# Reading an antibody interface with ribosomal protein uL29

An arginine projects from a helix of bacterial large ribosomal subunit protein uL29, offering a binder both a charged tip and a long stem to lean against. Our binder is an antibody Fv.

Target sequence: MAKSTTHELSDSELLDGLSRHKQELLDLRFKHATGSLENTSKIASHKREVARILTELRVREIAAAEAASKETTS

Starting binder: VH: QVQLVQSGAEVKKPGASVKVSCKAFGYTFTSYYMHWVRQAPGQGLEWVGWINPSNGYTNYAQKFQGRVTMTRDTSISTAYMELSRLRSDDTAVYYCARENDDYLTIDIWGQGTMVTVSS VL: DIQMTQSPSSVSASVGDRVTIACRASESIYDDLNWYQQRPGKAPQLLIYAASILHSGVPSRFSGSGSGTDFTLTINSLQPEDFATYYCQQDDGASSTFGGGTKLEIK

Predicted structure:
Amino acid sequence: MAKSTTHELSDSELLDGLSRHKQELLDLRFKHATGSLENTSKIASHKREVARILTELRVREIAAAEAASKETTS
Amino acid sequence: QVQLVQSGAEVKKPGASVKVSCKAFGYTFTSYYMHWVRQAPGQGLEWVGWINPSNGYTNYAQKFQGRVTMTRDTSISTAYMELSRLRSDDTAVYYCARENDDYLTIDIWGQGTMVTVSS
Amino acid sequence: DIQMTQSPSSVSASVGDRVTIACRASESIYDDLNWYQQRPGKAPQLLIYAASILHSGVPSRFSGSGSGTDFTLTINSLQPEDFATYYCQQDDGASSTFGGGTKLEIK
């Protein structure tokens, strides 16, 4: 599921979402391994959501580091 | 610090079996899936399958179904891949590779184990 | 079974060049595509995941693009250490398929 709202979420909301998607991935991979999962598209879509969240968190981490660097040079 | 150390090179005859080991260091072994990937000399990478070390569940590439068995021993943080009924085209370097728990992408590789199958 | 086709199989280029490497999937894989670099005699290393996201520590001269069936790895301003073979990998979280590889030779 591709959504453009990731940058609008708080850090706490992003971390909660990350935890939910990772749990869903564990459940789906278990179903797949036991033969009870019809297709793997949900596994792939949750992986994509994890990637979007990790990218946003990384962007914020870089921005925070850059802000801290400017503070020490003023 | 995070490291995968594999067993040494093997030379086998057609029809035999080989079991390669992969010992994990520097992380919680049961928290990360382990993949096996092989590479024939001068050729590309070929995915063999994965094992979840926490419960022993596996998923194998169709090509290897029926010939490969992946196991683990959690007490010594070691994964194993056994390939049976070896043929000359199974000659390859076999890598174990850890999947990260963020995006589920392989991020750490063992040094590789050369398995040579010749008559 | 998803098949991954890389092109070209090899490419020669000079330091400072811009190089592109293509990867095509036999059916749509959305953005479930990773890129790896393998230097001679070494295990592969992750470069890019989810088609376009740089792995930690990877130089910004590497970029990935594409979705669906057609994907591209681009190296801007080629450096001597970029001599390697590059593999794409389809990875849907359940199973995986690698491309045949592209060998990059630096003139």
């Amino acid at each position: 599921m591709a959504k453009s709202t990731t940058h609008e979420l708080s850090d706490s909301e992003l971390l909660d979402g990350l935890s939910r998607h990772k749990q869903e991935l564990l459940d789906l991979r278990f179903k797949h391994a036991t033969g009870s999962l019809e297709n793997t598209s949900k596994i792939a879509s949750h992986k994509r959501e994890v990637a979007r969240i990790l990218t946003e968190l990384r962007v914020r981490e870089i921005a925070a580091a850059e802000a801290a660097s400017k503070e020490t040079t003023s | 610090q995070v490291q995968l150390v594999q067993s040494g090179a093997e030379v086998k005859k057609p029809g035999a079996s080989v079991k390669v080991s992969c010992k994990a260091f520097g992380y919680t072994f049961t928290s990360y899936y382990m993949h096996w990937v092989r590479q024939a000399p001068g050729q590309g990478l070929e995915w063999v399958g994965w094992i979840n070390p926490s419960n022993g569940y596996t998923n194998y590439a169709q090509k290897f179904q029926g010939r490969v068995t992946m196991t683990r021993d959690t007490s010594i943080s070691t994964a194993y891949m056994e390939l049976s009924r070896l043929r000359s085209d199974d000659t390859a370097v076999y890598y174990c590779a850890r999947e990260n728990d963020d995006y589920l992408t392989i991020d750490i590789w063992g040094q590789g184990t050369m398995v040579t199958v010749s008559s | 079974d998803i098949q991954m086709t890389q092109s070209p199989s090899s490419v020669s280029a000079s330091v400072g060049d811009r190089v592109t490497i293509a990867c095509r999937a036999s059916e749509s894989i959305y953005d479930d595509l990773n890129w790896y670099q393998q230097r001679p005699g070494k295990a592969p290393q992750l470069l890019i995941y989810a088609a376009s996201i740089l792995h930690s520590g990877v130089p910004s001269r590497f970029s990935g693009s594409g979705s669906g069936t057609d994907f591209t790895l681009t190296i801007n301003s080629l450096q001597p250490e970029d001599f390697a073979t590059y593999y794409c990998q389809q990875d849907d979280g359940a199973s995986s398929t690698f491309g045949g590889g592209t060998k990059l030779e630096i003139k």

Every structure and binding effect here is inferred by computation, not observed in an experiment. Binder residues carry H: for the heavy chain or L: for the light chain, while target residues, such as that arginine, R29, have no prefix. Numbering is sequential along each chain. Each mutant is compared with the parent, the best design so far.

## L:D92Q

Does L:D92Q strengthen, weaken or preserve binding to the target?

Prediction: It strengthens binding greatly, by this estimate.

In CDR-L3, the aspartate only grazes T40, I43, A44 and K47. Glutamine rests against T40 and hydrogen-bonds to it, perhaps because its longer side chain reaches the threonine more easily. Heavy-chain contacts shift too, with H:Y33 and H:L104 meeting L26. This mutant becomes the parent.

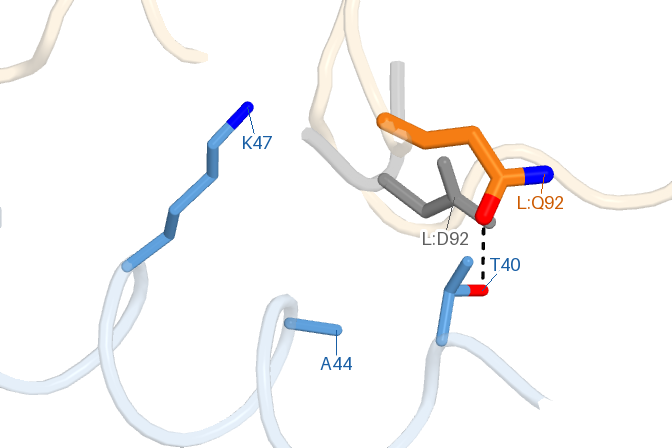
L:D92Q is shown with the old side chain gray, the new one orange, and target residues T40, A44 and K47 blue. Each close-up shows one of several predicted models, with close polar atoms joined by dashes; the text follows the consensus of the predictions, so the two can differ.

## H:Y33F

Is H:Y33F a help, a hindrance, or neither for binding?

Prediction: A major hindrance.

Either ring at this CDR-H1 position lies against L26 and R29. The swap removes only a hydroxyl, and the contacts do not explain why that costs so much here. The parent stays.

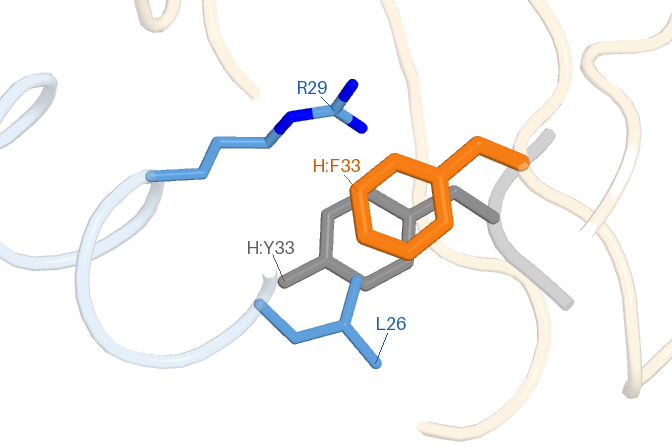
H:Y33F is shown with target L26 and R29.

## H:N52Y

What happens to affinity when H:N52Y is introduced?

Prediction: Affinity falls.

The CDR-H2 asparagine has no lasting contact with the target, whereas tyrosine reaches F30. Meanwhile H:L104 trades L26 for R29. An added aromatic contact looks attractive, so the cause of the fall is unclear. The swap is not kept.

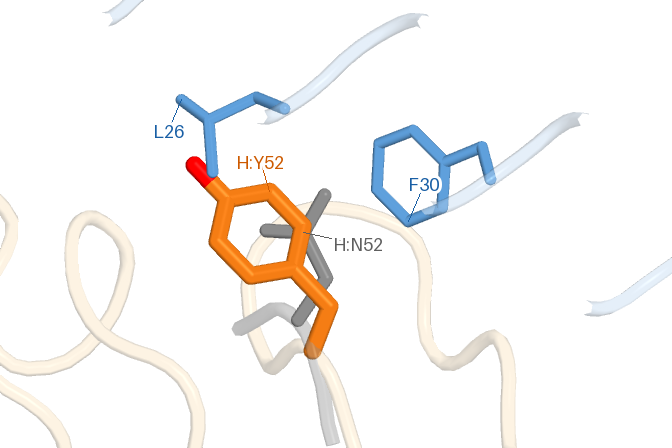
H:N52Y is shown with target L26 and F30.

## H:D101N and L:D91E

Do H:D101N and L:D91E together strengthen, weaken or preserve binding?

Prediction: They weaken it sharply.

In CDR-H3, the backbone hydrogen bond between H:D101 and K22 fades to a light touch. In CDR-L3, L:E91 keeps the backbone hydrogen bond with K47 but loses the salt bridge, suggesting that the longer acid misplaces its charge. Either swap could be responsible, and both are dropped.

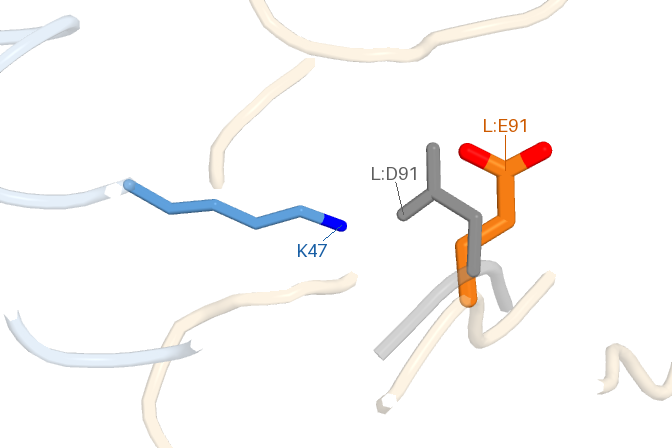
L:D91E is shown with target K47.

## L:D32Y

What is your verdict on L:D32Y: help, hindrance, or neither?

Prediction: A severe hindrance.

In the parent, this CDR-L1 aspartate lies against K47 and forms a salt bridge with it. With tyrosine, the binder cannot be placed reliably on the target. The ring may be too bulky, but no trustworthy contacts support that guess. The parent stays.

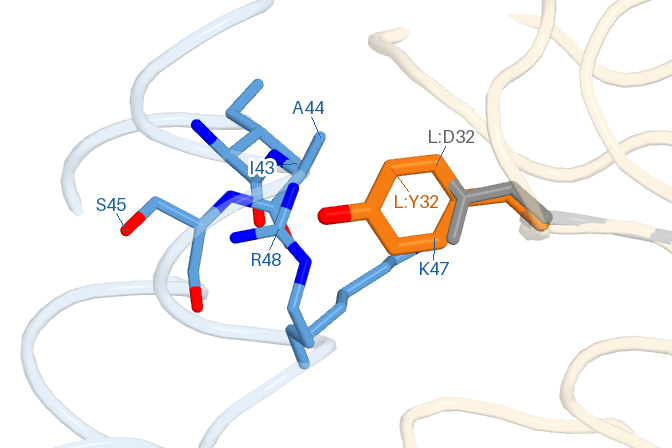
L:D32Y is laid onto the parent's pose beside target I43, A44, S45, K47 and R48.

## L:Y49F

How does affinity respond to L:Y49F?

Prediction: Affinity holds about steady.

This framework tyrosine merely brushes target L54, and phenylalanine makes no persistent contact. The hydroxyl seems to contribute little at this edge of the site. The parent keeps its tyrosine.

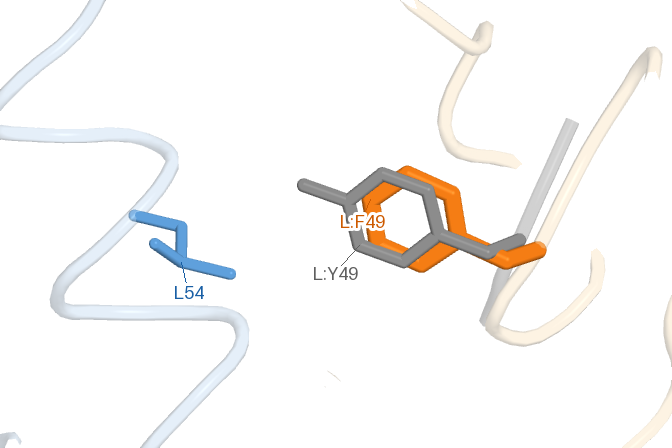
L:Y49F is shown with target L54.

## H:N59Y and H:E99Q

Would you expect H:N59Y with H:E99Q to strengthen, weaken or preserve binding?

Prediction: The pair weakens it greatly.

In CDR-H2, tyrosine meets A33 as asparagine does. In CDR-H3, glutamine turns the salt bridge with R29 into a hydrogen bond, and nearby H:D101 loses its backbone bond with K22. Leaving R29 without its countercharge is a plausible cost, though neither swap is tested alone. Neither is kept.

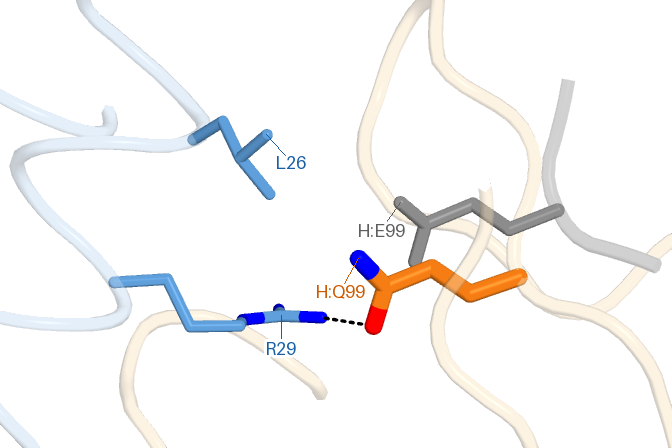
H:E99Q is shown with target L26 and R29.

## L:D32L and L:Q92D

Are L:D32L and L:Q92D together a help, a hindrance, or neither?

Prediction: A help.

Leucine in CDR-L1 gives up the K47 salt bridge and nestles against A44, K47 and R48. Lysine and arginine have hydrocarbon stems, which may explain why a nonpolar side chain suits this basic patch. In CDR-L3, the restored aspartate sits against A44, without glutamine's hydrogen bond to T40. Elsewhere H:W50 meets R29, and H:D102 exchanges its K22 salt bridge for a backbone hydrogen bond. The credit belongs to the pair, and both enter the parent.

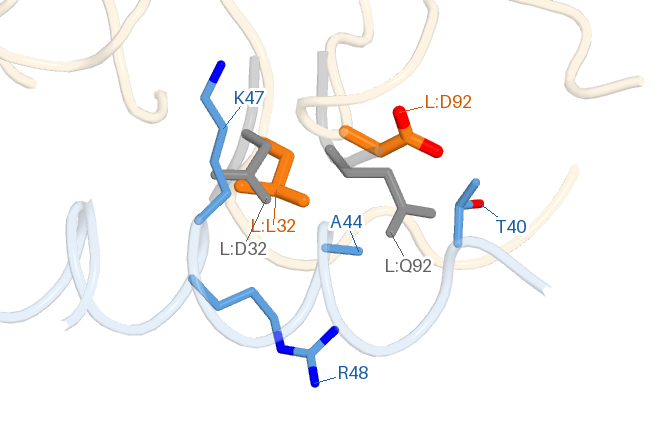
L:D32L and L:Q92D are shown with target T40, A44, K47 and R48, the old binder laid onto the new pose.

## H:D102W and H:Y103Q

What happens to affinity with H:D102W and H:Y103Q?

Prediction: Affinity falls steeply.

In the parent's CDR-H3, H:D102 makes a backbone hydrogen bond with K22, and H:Y103 skims K47 and L54. The mutant has no dependable placement, so contacts cannot say whether added bulk, lost charge or the missing tyrosine matters. The parent stays.

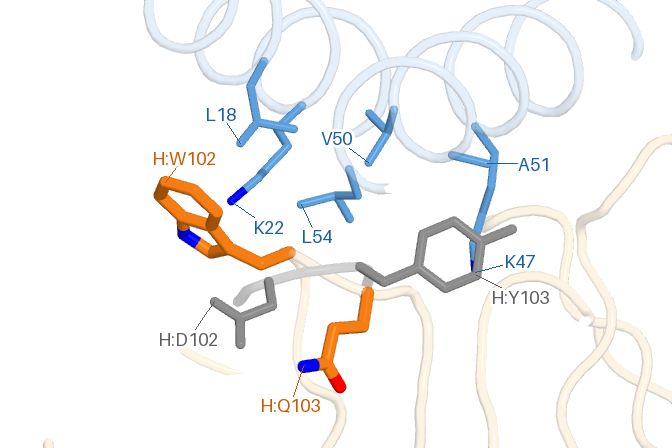
H:D102W and H:Y103Q are laid onto the parent's pose beside target L18, K22, K47, V50, A51 and L54.

## H:Y33F and H:N52Y

Does combining H:Y33F with H:N52Y strengthen, weaken or preserve binding?

Prediction: It strengthens binding, by this estimate.

H:F33 keeps the CDR-H1 contacts with L26 and R29, while H:Y52 in CDR-H2 covers L26 and F30, a nonpolar patch that asparagine does not engage. Farther away, H:D102 regains its K22 salt bridge, and L:D91 gains a backbone hydrogen bond with K47.

Each swap alone is unfavorable in an earlier parent. Perhaps removing one ring's hydroxyl makes room for the other ring, but the light chain also differs now, so that cooperation is uncertain. Both swaps are carried forward.

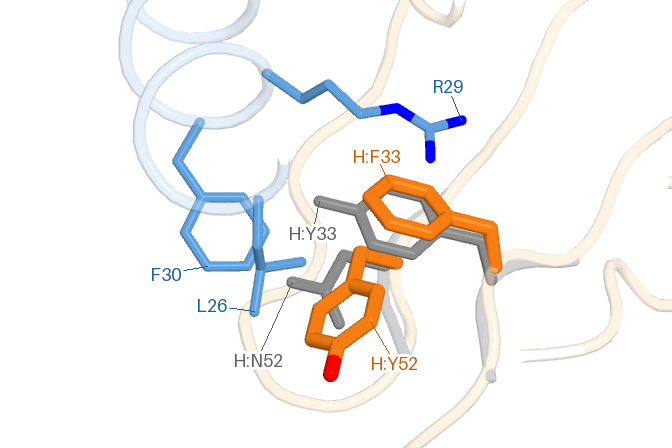
H:Y33F and H:N52Y are shown with target L26, R29 and F30.

## L:D31A

Does L:D31A help binding, hinder it, or neither?

Prediction: Neither, really.

This CDR-L1 aspartate makes only glancing contact with R48, A51, R52 and T55, and alanine makes none that lasts. An acid that is merely near arginines apparently adds little. The parent is unchanged.

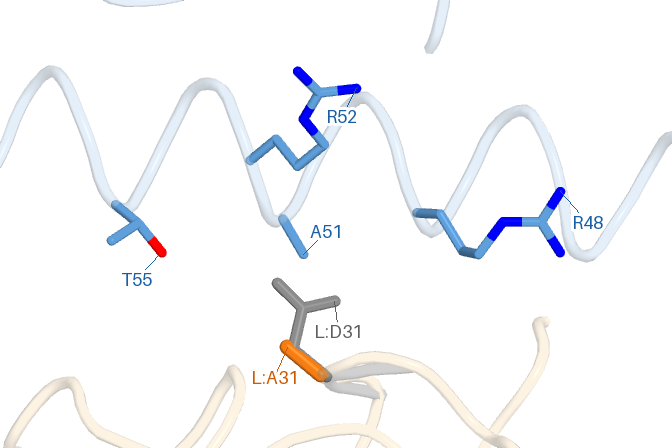
L:D31A is shown with target R48, A51, R52 and T55.

## H:F33T and H:D101E

Where does affinity go with H:F33T and H:D101E?

Prediction: It drops a long way.

Threonine in CDR-H1 hydrogen-bonds to R29 but gives up the ring's packing against L26 and R29. In CDR-H3, glutamate only grazes K22, and both it and H:D102 lose their backbone bonds with that lysine. Lost ring surface, a disturbed loop, or both could be the cause. Neither swap is kept.

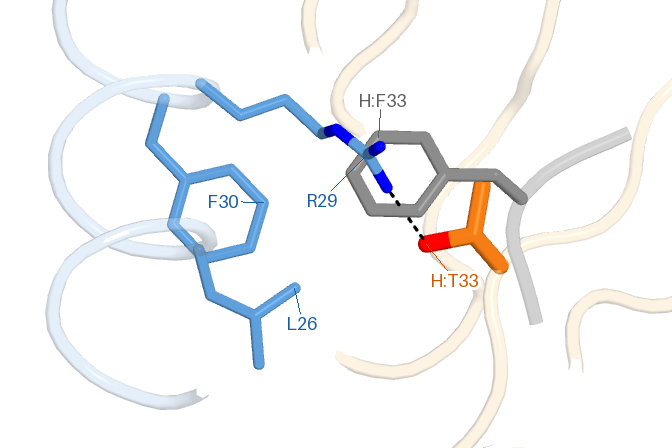
H:F33T is shown with target L26, R29 and F30.

## H:Y52L and L:L54F

Is binding strengthened, weakened or preserved by H:Y52L with L:L54F?

Prediction: Greatly weakened.

Leucine in CDR-H2 still touches F30 but no longer reaches L26. Neither residue at the CDR-L2 position engages the target. That points toward the lost ring at H:52, although an indirect light-chain effect remains possible. The parent stays.

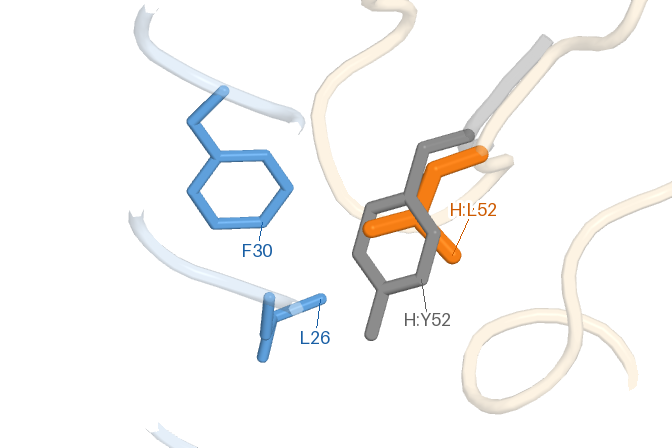
H:Y52L is shown with target L26 and F30.

## L:L32M and L:D91W

How would you judge L:L32M with L:D91W: help, hindrance, or neither?

Prediction: A large hindrance.

Methionine in CDR-L1 keeps the K47 contact and adds A44. Tryptophan in CDR-L3 only brushes R29 and K47, forfeiting aspartate's salt bridge and backbone hydrogen bond with K47. That loss seems the likelier cause, though the swaps are not separated. Both are dropped.

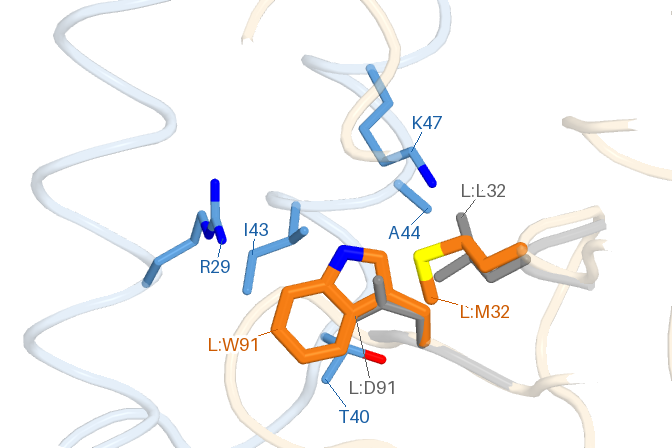
L:L32M and L:D91W are shown with target R29, T40, I43, A44 and K47, the old binder laid onto the new pose.

## H:W50Y

What does H:W50Y do to affinity?

Prediction: Affinity stays roughly level.

The CDR-H2 tryptophan leans on R29 and A33. Tyrosine lets go of A33 but stays against R29 and adds a hydrogen bond to it, which may be an even trade. The parent keeps tryptophan.

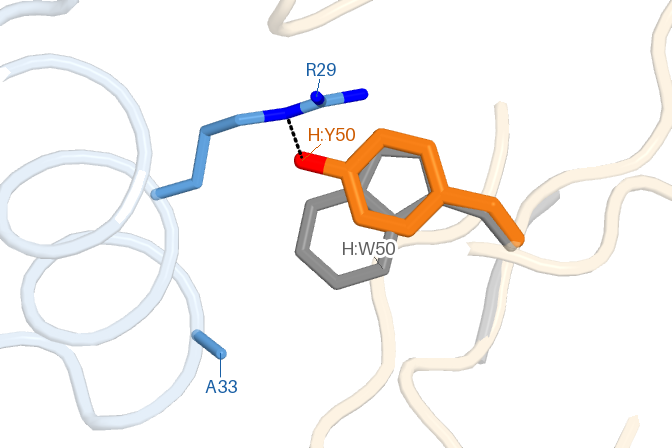
H:W50Y is shown with target R29 and A33.

## H:Y52F

Will H:Y52F strengthen, weaken or preserve binding?

Prediction: It preserves binding, by this estimate.

Phenylalanine covers L26 and F30 just as tyrosine does, suggesting that the ring, more than the hydroxyl, does the work at this CDR-H2 position. The parent is unchanged.

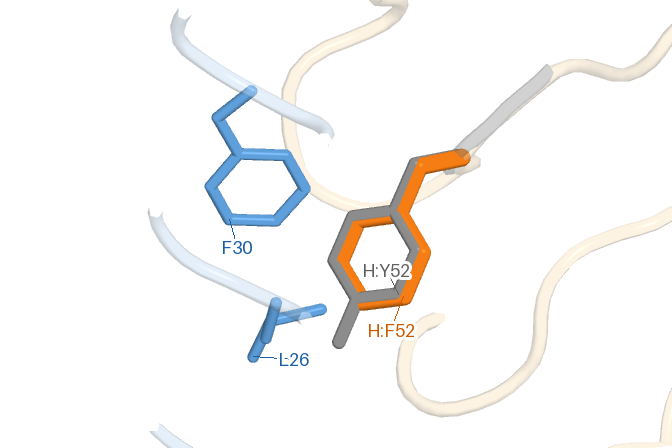
H:Y52F is shown with target L26 and F30.

## H:Y57W and H:E99V

Is H:Y57W with H:E99V a help, a hindrance, or neither?

Prediction: A serious hindrance.

In the parent, H:Y57 of CDR-H2 lies across F30, A33 and T34, while H:E99 of CDR-H3 forms the R29 salt bridge. No reliable arrangement emerges for the mutant. Valine cannot pair with a charge, and tryptophan may crowd its patch, but either explanation is conjecture. Neither swap is kept.

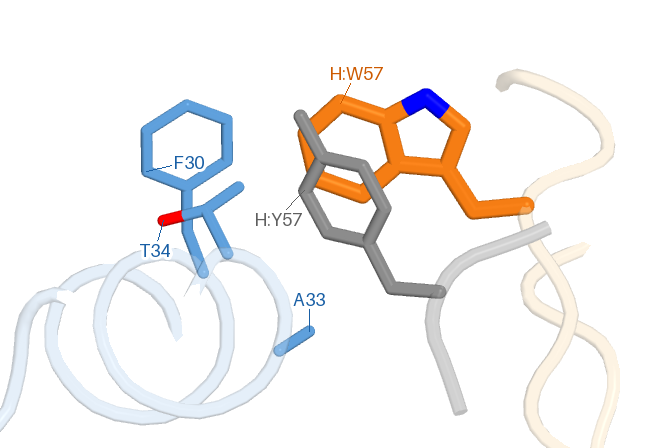
H:Y57W is shown with target F30, A33 and T34.

## H:H35W and L:A50H

What happens to affinity when H:H35W and L:A50H are introduced?

Prediction: Affinity hardly moves.

In CDR-H1, histidine scarcely reaches R29, and tryptophan has no stable target contact. In CDR-L2, histidine meets A51 as alanine does. Elsewhere, a new hydrogen bond from L:Y30 to R48 may offset the loss of the L:D91 backbone bond with K47 and the H:W50 contact with A33. The parent stays.

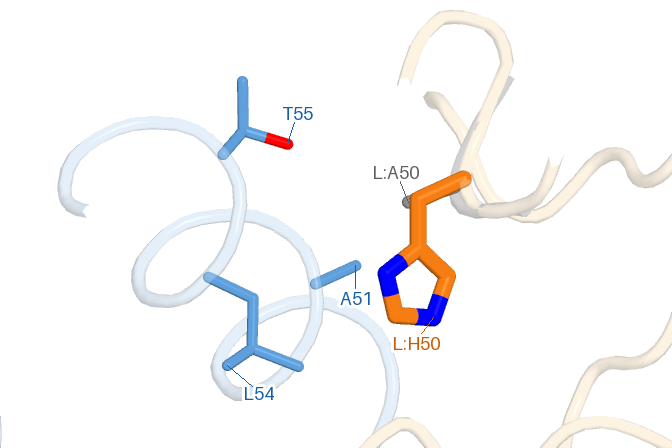
L:A50H is shown with target A51, L54 and T55.

## The resulting design

The best design carries H:Y33F, H:N52Y and L:D32L, with L:92 back at its starting aspartate. It is predicted to bind far better than the start, and its interface is modelled with confidence.

Final binder: VH: QVQLVQSGAEVKKPGASVKVSCKAFGYTFTSYFMHWVRQAPGQGLEWVGWIYPSNGYTNYAQKFQGRVTMTRDTSISTAYMELSRLRSDDTAVYYCARENDDYLTIDIWGQGTMVTVSS VL: DIQMTQSPSSVSASVGDRVTIACRASESIYDLLNWYQQRPGKAPQLLIYAASILHSGVPSRFSGSGSGTDFTLTINSLQPEDFATYYCQQDDGASSTFGGGTKLEIK

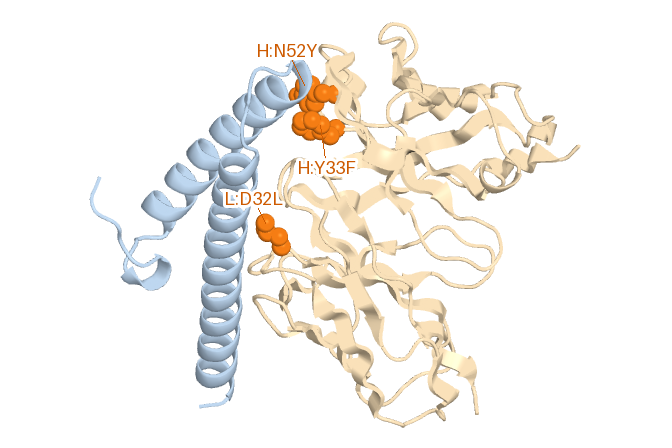
The whole final complex is shown with the target pale blue, the binder pale orange, and side chains that differ from the start as orange spheres.

## What this target wants from a binder

The predictions favor well-placed acids facing the target's basic residues: H:E99 at R29, L:D91 at K47, and H:D101 and H:D102 at K22. Every mutant that alters one of these fares far worse, although each also carries a second swap.

They also favor aromatic cover over L26, R29, F30, A33 and T34, supplied by H:F33, H:W50, H:Y52 and H:Y57. H:F33 and H:Y52 are best introduced together. Tyrosine serves about equally at H:50, as does phenylalanine at H:52. Beside K47, the preference is for leucine at L:32, accompanied by aspartate at L:92.

The predictions argue against tyrosine at L:32 and, less directly, against removing the rings at H:33 and H:52 or neutralizing or lengthening the key acids. Swaps at lightly engaged positions such as L:31 and L:49 offer little expected gain.